# Editing a nanobody against a DUF4174 protein

The target was a DUF4174 domain-containing protein from the bacterium Aquiflexum balticum.

Target sequence: MAILILFFCFSLFQSDMEKIILEDLKWKNRIVILFDDQADKKVFEFEHLEEDFKERKLVYFILGENFQSNSNFTFSPEYQKVLRSRYQILSSKNSWVLIGLDGGAKVKKEGDLDWEFILRTIDSMPMRQSEIRDGK

Starting nanobody: QVQLQESGGGLVQPGGSLRLSCAASGSVSSIVSTGWYRQDPGKGRELVALIRRSGTALYAGSVKGRFTISRDNAKNTVYLEMSSLKPEDTAVYYCNARVPSPSTYLDGFWGQGTQVTVSS

In silico complex, binder last:
């Protein structure tokens, strides 16, 4: 009985990415979602910003033919349709959304990710200002 | 938790071929993606190719059609087959693996690098 329980818990910690919905991240993470529907398979690389993302509790998701994230999380195919319906700007370009800690959409834009603008926008938010003061 | 050892670099003439290997050890069953990056002297690292656990492979535009990334799960090794090599491909090549962690974020692990030199 105890051996079986340990094996099950061990298997869960060694398994694939955790499927979530955005509500699971409310009051935990700021979220950026890029909707990338370009015909070419792209790989987005943001290694140089990794610490900037962590400092701001930021998790990003690239949704398109190729899923990418800096997190342990993924979305079901059905939930990705919900995200697209709610946040995607339909055009010939990519689009992205910034979602605050409160789960509210703060910015929706066409085009490629603008990390300088996104990080500055996060730093202007009252909750971010409070985190900086408290060393969180 | 994951250690990566690159090998297979060397000196080759333009138009030549090399195969790089990235052997992984440690918590290898947790790796969700493995990528090859390259770095010119004085510049940052750039992604060359990426292979996901699913087998999906992605390539930088500059190498598409010339390089192939693949994985041998029995050996826990990811390969980069490089053909039609150009002097512009000269760089130190690094392997990087991403794994889930107890935190929200994926952990990234790097190898030590292997030199590829394409020169006449």

The target's site took in the loop Gln14 to Met17, a partly helical stretch from Asp40 to Val59 that includes Glu45, Glu47 and Glu50, and the strand and loops from Asn66 to Phe73. Numbering runs sequentially along each chain, without an antibody scheme.

Every verdict on binding was predicted from a modelled interface, so neither structures nor outcomes were measured. Each step edited the baseline, meaning the best design so far, and was compared with it.

## 1. Arg98→Ala + Leu106→Met

Arg98→Ala + Leu106→Met scored far below the starting design. In the binder's third binding loop, CDR3, Arg98 had formed a salt bridge with target Glu50. Leu106 had rested against target Met17, Asn70 and Ser71, sharing a backbone hydrogen bond with Asn70. Alanine cannot pair with a charge, but the variant could not be placed reliably, and neither edit can be blamed alone.

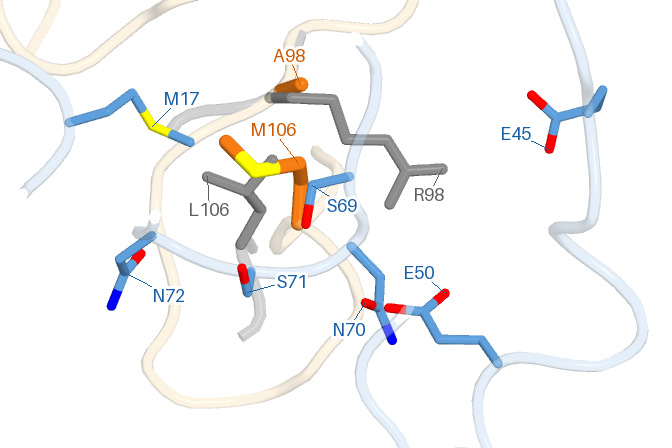
Arg98→Ala + Leu106→Met laid onto the earlier pose near target Met17, Glu50 and Asn70, with old side chains gray, new ones orange and target residues blue. Each close-up shows one of several predicted models, with close polar atoms joined by dashes; the description keeps to bonds found in a majority of the models.

## 2. Arg98→Glu + Ser101→Asp

Arg98→Glu + Ser101→Asp was predicted to be very damaging. Binder Arg98 had paired with target Glu50, and the backbone of Ser101 had bonded to target Asn72. No dependable complex emerged, plausibly because two new negative charges suited the acidic site poorly.

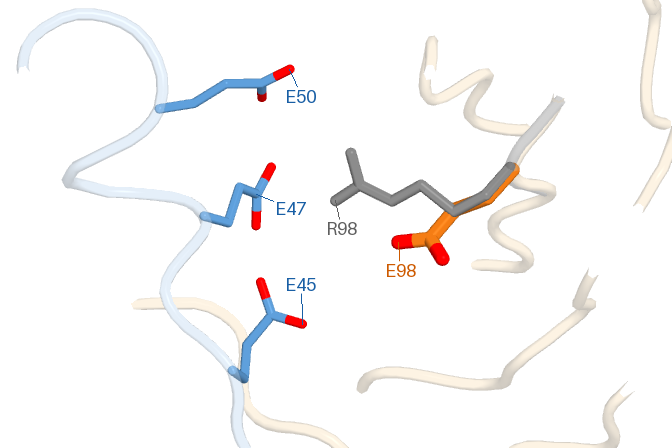
Arg98→Glu overlaid on the earlier pose beside target Glu45, Glu47 and Glu50.

## 3. Ser103→Thr + Leu106→Tyr

Ser103→Thr + Leu106→Tyr was predicted to impair binding severely. Binder Ser103 had bonded through its backbone to target Asn72, next to the patch holding Leu106. Both replacements add bulk and may have crowded CDR3, although the variant's placement was uncertain.

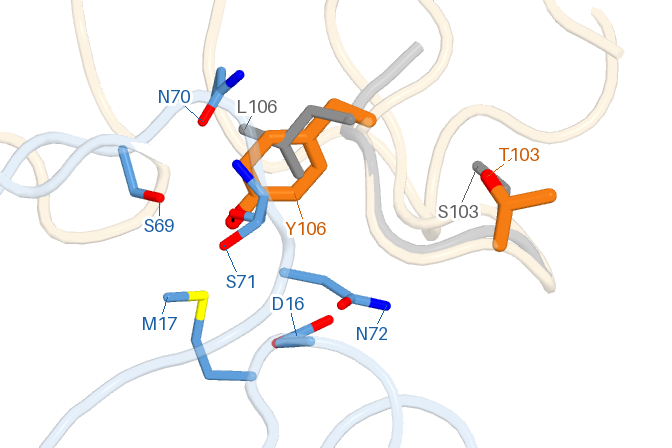
Ser103→Thr + Leu106→Tyr with target Asp16, Met17 and Ser69 to Asn72.

## 4. Leu50→Ile + Leu106→Ile

With Leu50→Ile + Leu106→Ile, the design scored below the baseline. Binder Leu50, in CDR2, had made no consistent target contact, whereas Leu106 lay in the interface. Isoleucine keeps leucine's size but branches nearer the backbone, so shape may have mattered. The new contacts could not be assigned.

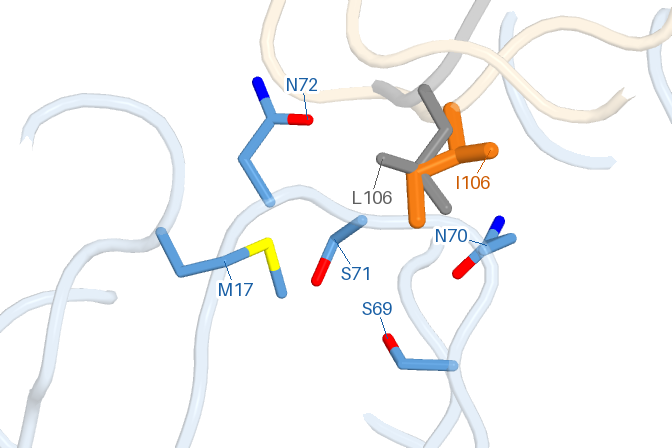
Leu106→Ile beside target Met17, Asn70 and Ser71.

## 5. Leu58→Ser + Leu106→Val

Leu58→Ser + Leu106→Val was predicted to be harmful. The binder's Leu58, in CDR2, had leaned on target Lys41, Val43 and Asn66. Shortening both leucines probably removed nonpolar contact, though there was no trustworthy arrangement to confirm it.

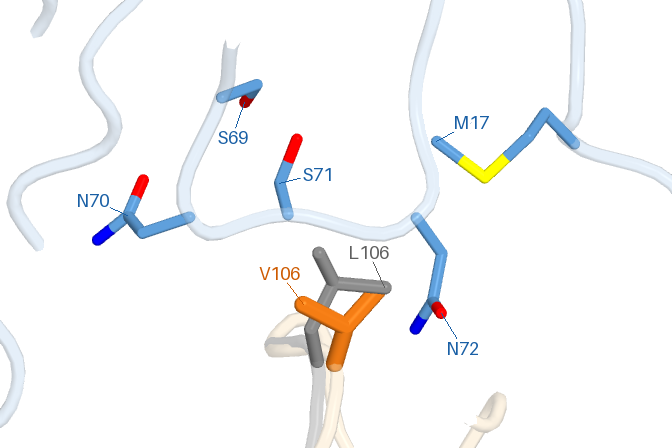
Leu106→Val with target Met17 and Ser69 to Asn72.

## 6. Leu106→Ile

Leu106→Ile alone scored below the baseline. Leucine's fit against target Met17, Asn70 and Ser71 gave way to an uncertain binding mode. Moving one methyl group was enough to hurt the prediction, so the result of step 4 need not reflect any harm from Leu50→Ile.

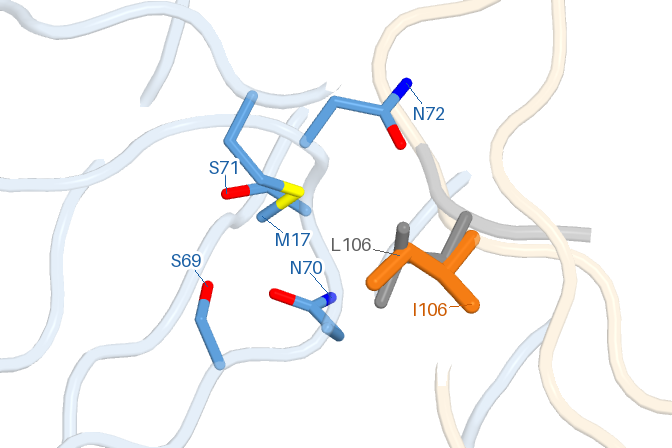
Leu106→Ile near target Met17, Ser69, Asn70 and Ser71.

## 7. Ser101→Ala + Tyr105→His

Predicted binding was greatly impaired by Ser101→Ala + Tyr105→His. Binder Tyr105, in CDR3, had nestled among target Lys54, Leu58, Val59 and Asn70 and hydrogen-bonded to that Leu58's backbone. The variant found no clear position. The shorter, more polar histidine is the likelier cause, since alanine could in principle keep Ser101's backbone bond.

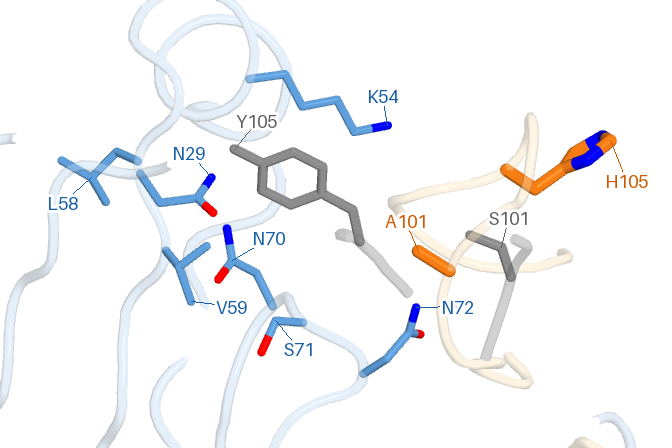
Ser101→Ala + Tyr105→His superimposed on the earlier pose, with target Lys54, Leu58, Val59 and Asn72.

## 8. Val99→Ala + Gly108→Arg

Val99→Ala + Gly108→Arg was predicted to improve binding, and both edits entered the baseline. Neither original CDR3 residue had engaged the target consistently, nor did Ala99. Arg108, however, formed salt bridges with target Glu45 and Glu50 and lay against Glu47 and Glu50. Binder Val32 also gained contact with target Met17. A long, positive side chain among glutamates is the natural explanation, though it was never tested alone.

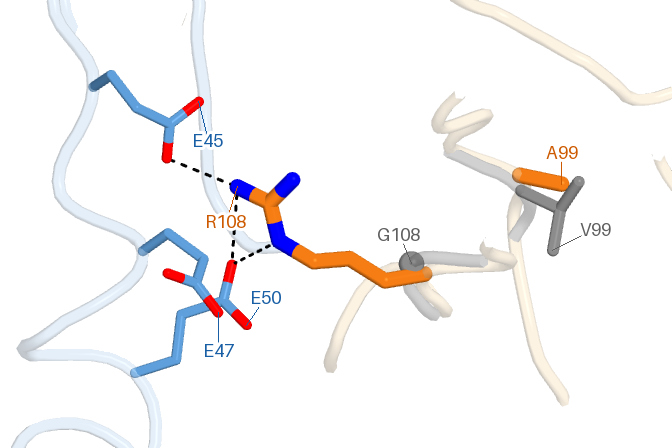
Val99→Ala + Gly108→Arg with target Glu45, Glu47 and Glu50.

## 9. Pro100→Gly + Ser103→Ala

Pro100→Gly + Ser103→Ala scored below the new baseline. In CDR3, Pro100 had grazed target Asp16, Met17 and Asn72, while glycine brushed only Asn72. Position 103 lost its backbone bond to Asn72, and binder Val32 left Met17, although Leu106 gained contact with Asn72. Exchanging rigid proline for flexible glycine may have loosened the loop.

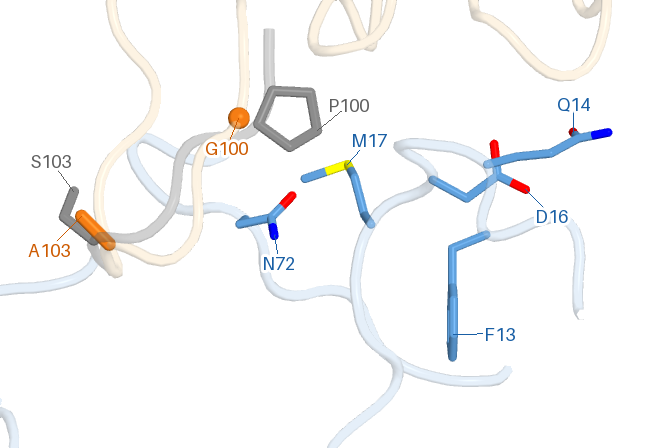
Pro100→Gly + Ser103→Ala near target Asp16, Met17 and Asn72.

## 10. Arg98→Lys

Arg98→Lys was predicted to be tolerated, scoring about level with the baseline, and was not kept. The salt bridge at this position moved from target Glu50 to Glu47, while binder Arg108 traded its Glu45 bridge for one with Glu47. Binder Arg52 met target Gln68, and Val32 lost target Met17. With the charge preserved, gains and losses apparently balanced.

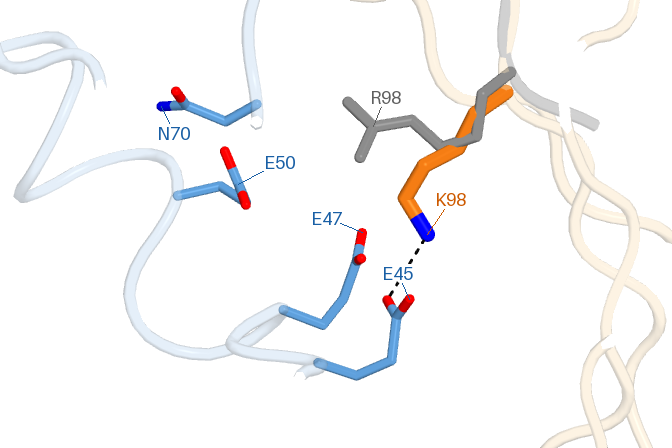
Arg98→Lys beside target Glu45, Glu47, Glu50 and Asn70.

## 11. Ser30→Asp + Pro100→Tyr

Ser30→Asp + Pro100→Tyr was predicted to be highly damaging. Binder Ser30, in CDR1, had no regular target partner, and Pro100 had made only glancing contact. A bulky ring in place of proline may have distorted CDR3, but the modelled complex was too uncertain to tell.

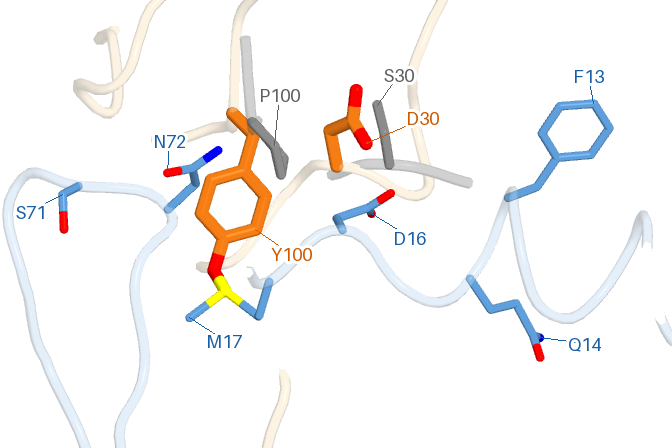
Ser30→Asp + Pro100→Tyr with target Gln14, Asp16, Met17 and Asn72.

## 12. Val32→Thr + Leu106→Arg

The variant carrying Val32→Thr + Leu106→Arg scored far below the baseline. In CDR1, Thr32 lost valine's contact with target Met17. Arg106 kept the backbone bond to target Asn70 and contact with Ser71, and added a hydrogen bond to the Ser69 backbone, but no longer packed against Asn70. The added bond seemingly could not repay the loss of two nonpolar side chains.

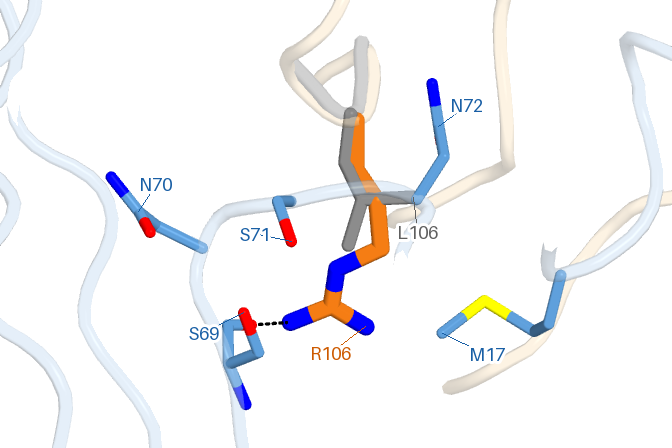
Leu106→Arg near target Met17, Ser69, Asn70 and Ser71.

## 13. Ser30→Phe + Leu106→Ile

Ser30→Phe + Leu106→Ile was predicted to impair binding. Binder position 30 still had no lasting contact. Ile106 held on to target Asn70 but lost Ser71, while binder Arg98 lost its bridge to target Glu50 and Arg108 its packing against Glu47. Together with step 6, this suggests isoleucine was the wrong shape here.

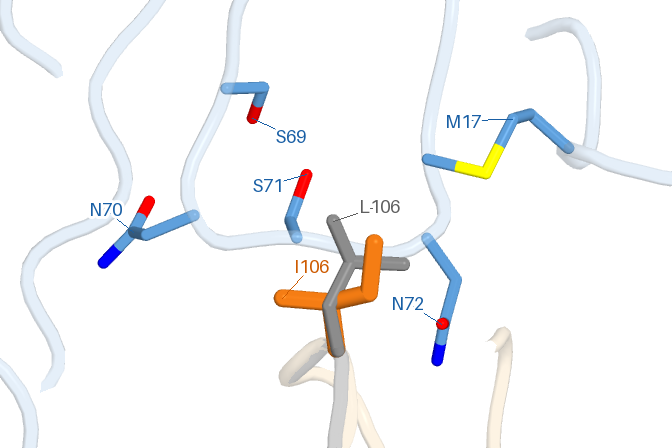
Leu106→Ile alongside target Asn70, Ser71 and Asn72.

## 14. Thr56→Ser + Tyr105→Ser

Thr56→Ser + Tyr105→Ser scored far below the baseline. In CDR2, Thr56 had only skimmed target Asn66, whereas Tyr105 had been extensively engaged. The variant had no reliable placement, probably because serine's hydroxyl comes without tyrosine's reach or aromatic surface.

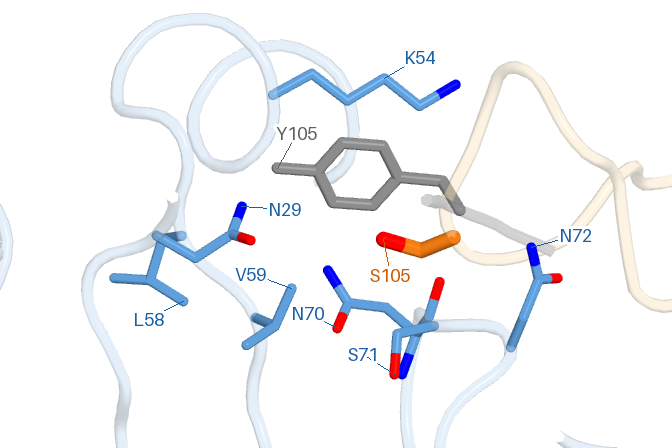
Tyr105→Ser laid onto the earlier pose among target Lys54, Leu58, Val59 and Asn70.

## 15. Leu58→Asn + Thr104→Asn

Leu58→Asn + Thr104→Asn was predicted to be advantageous, and both edits were carried forward. Binder Asn58 kept leucine's contact with target Val43 and added a hydrogen bond to the Asp40 backbone. In CDR3, Asn104 retained contact with target Phe73 and the backbone pairing with Asn72, but lost a second bond to Asn72.

Elsewhere, binder Arg52 and Pro100 settled against target Gln68 and Asn72 respectively. The Ser101 backbone bonded to target Ser15, while Ser103 lost its bond to Asn72. The polar amide at 58 may have helped, but the edits were not separated.

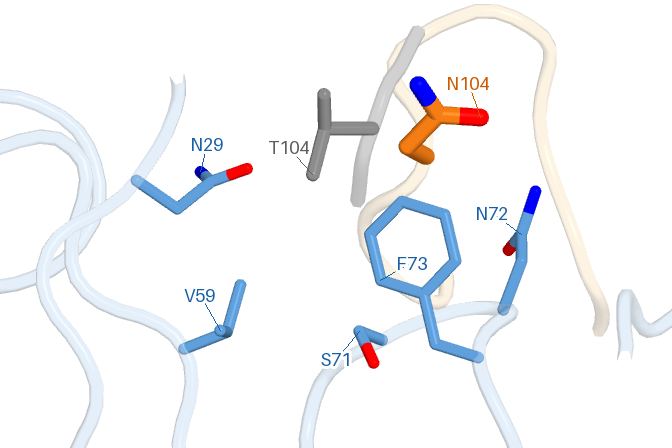
Thr104→Asn beside target Ser71, Asn72 and Phe73.

## 16. Asn58→Met + Leu106→Asp

Asn58→Met + Leu106→Asp was predicted to be very harmful. Methionine lacks the amide that probably bonded to target Asp40, and aspartate put a charge where leucine had rested against target Met17, Asn70 and Ser71. Either could explain the result, as no convincing complex was obtained.

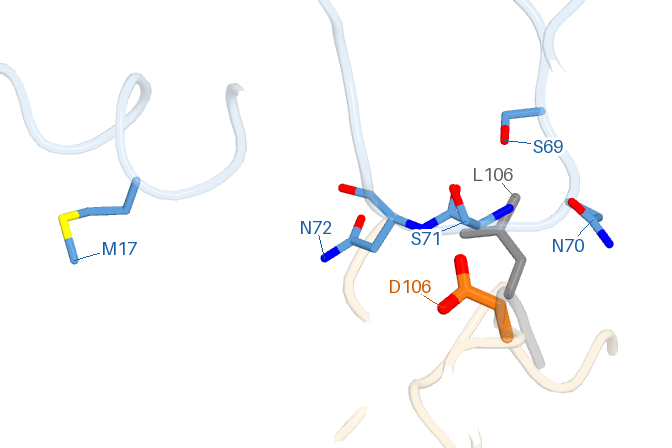
Leu106→Asp with target Met17, Asn70 and Ser71.

## 17. Arg98→Lys

Arg98→Lys, tried again, scored above the baseline and was kept. Lysine bridged to target Glu45 where arginine had paired with Glu50, and binder Arg52 lost a hydrogen bond to target Gln68. In step 10 the same edit had been neutral and had paired with Glu47, so its value apparently depended on the edits of step 15.

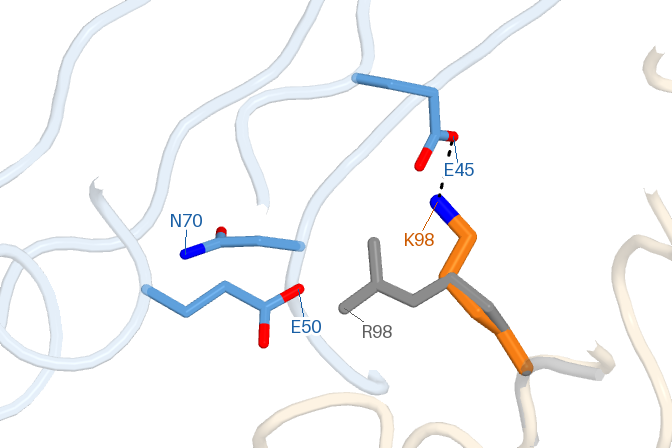
Arg98→Lys near target Glu45, Glu50 and Asn70.

## The final design

The best design combined Leu58→Asn + Arg98→Lys + Val99→Ala + Thr104→Asn + Gly108→Arg. It scored far above the start, with a confidently predicted interface.

Final nanobody: QVQLQESGGGLVQPGGSLRLSCAASGSVSSIVSTGWYRQDPGKGRELVALIRRSGTANYAGSVKGRFTISRDNAKNTVYLEMSSLKPEDTAVYYCNAKAPSPSNYLDRFWGQGTQVTVSS

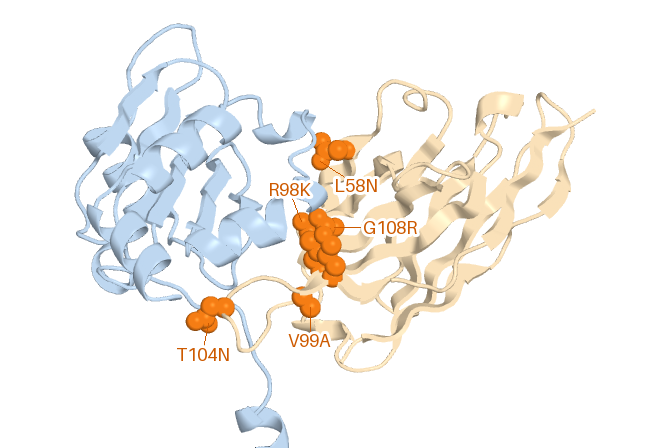
The whole final complex, with the target pale blue, the binder pale orange and side chains that differ from the start as orange spheres.

## What this target wants from a binder

The predictions favored an interface led by CDR3, with positive side chains facing the target's glutamates. Binder Lys98 paired with Glu45, and Arg108 with both Glu45 and Glu50. They also favored tyrosine at 105, for its packing and its bond to the target's Leu58 backbone, and leucine at 106, against target Asn70 and Ser71. Binder positions 101, 104 and 106 made backbone hydrogen bonds to target Asn72 or Asn70, in a loop that Pro100 may have helped to shape.

Outside CDR3, the favored design used asparagine at 58 to bond with the backbones of target Asp40 and Lys42, Arg52 to pair with Asp40, and nonpolar Val32 to touch Met17. Framework residues Tyr37, Leu47 and Trp110 added contacts along target Val43, Glu45 and Glu47.

The predictions argued against removing the positive charge at 98, shrinking Tyr105 or replacing Pro100, although these were tested only in pairs of edits. Every variant that replaced Leu106 scored below its baseline, even when isoleucine was the only change.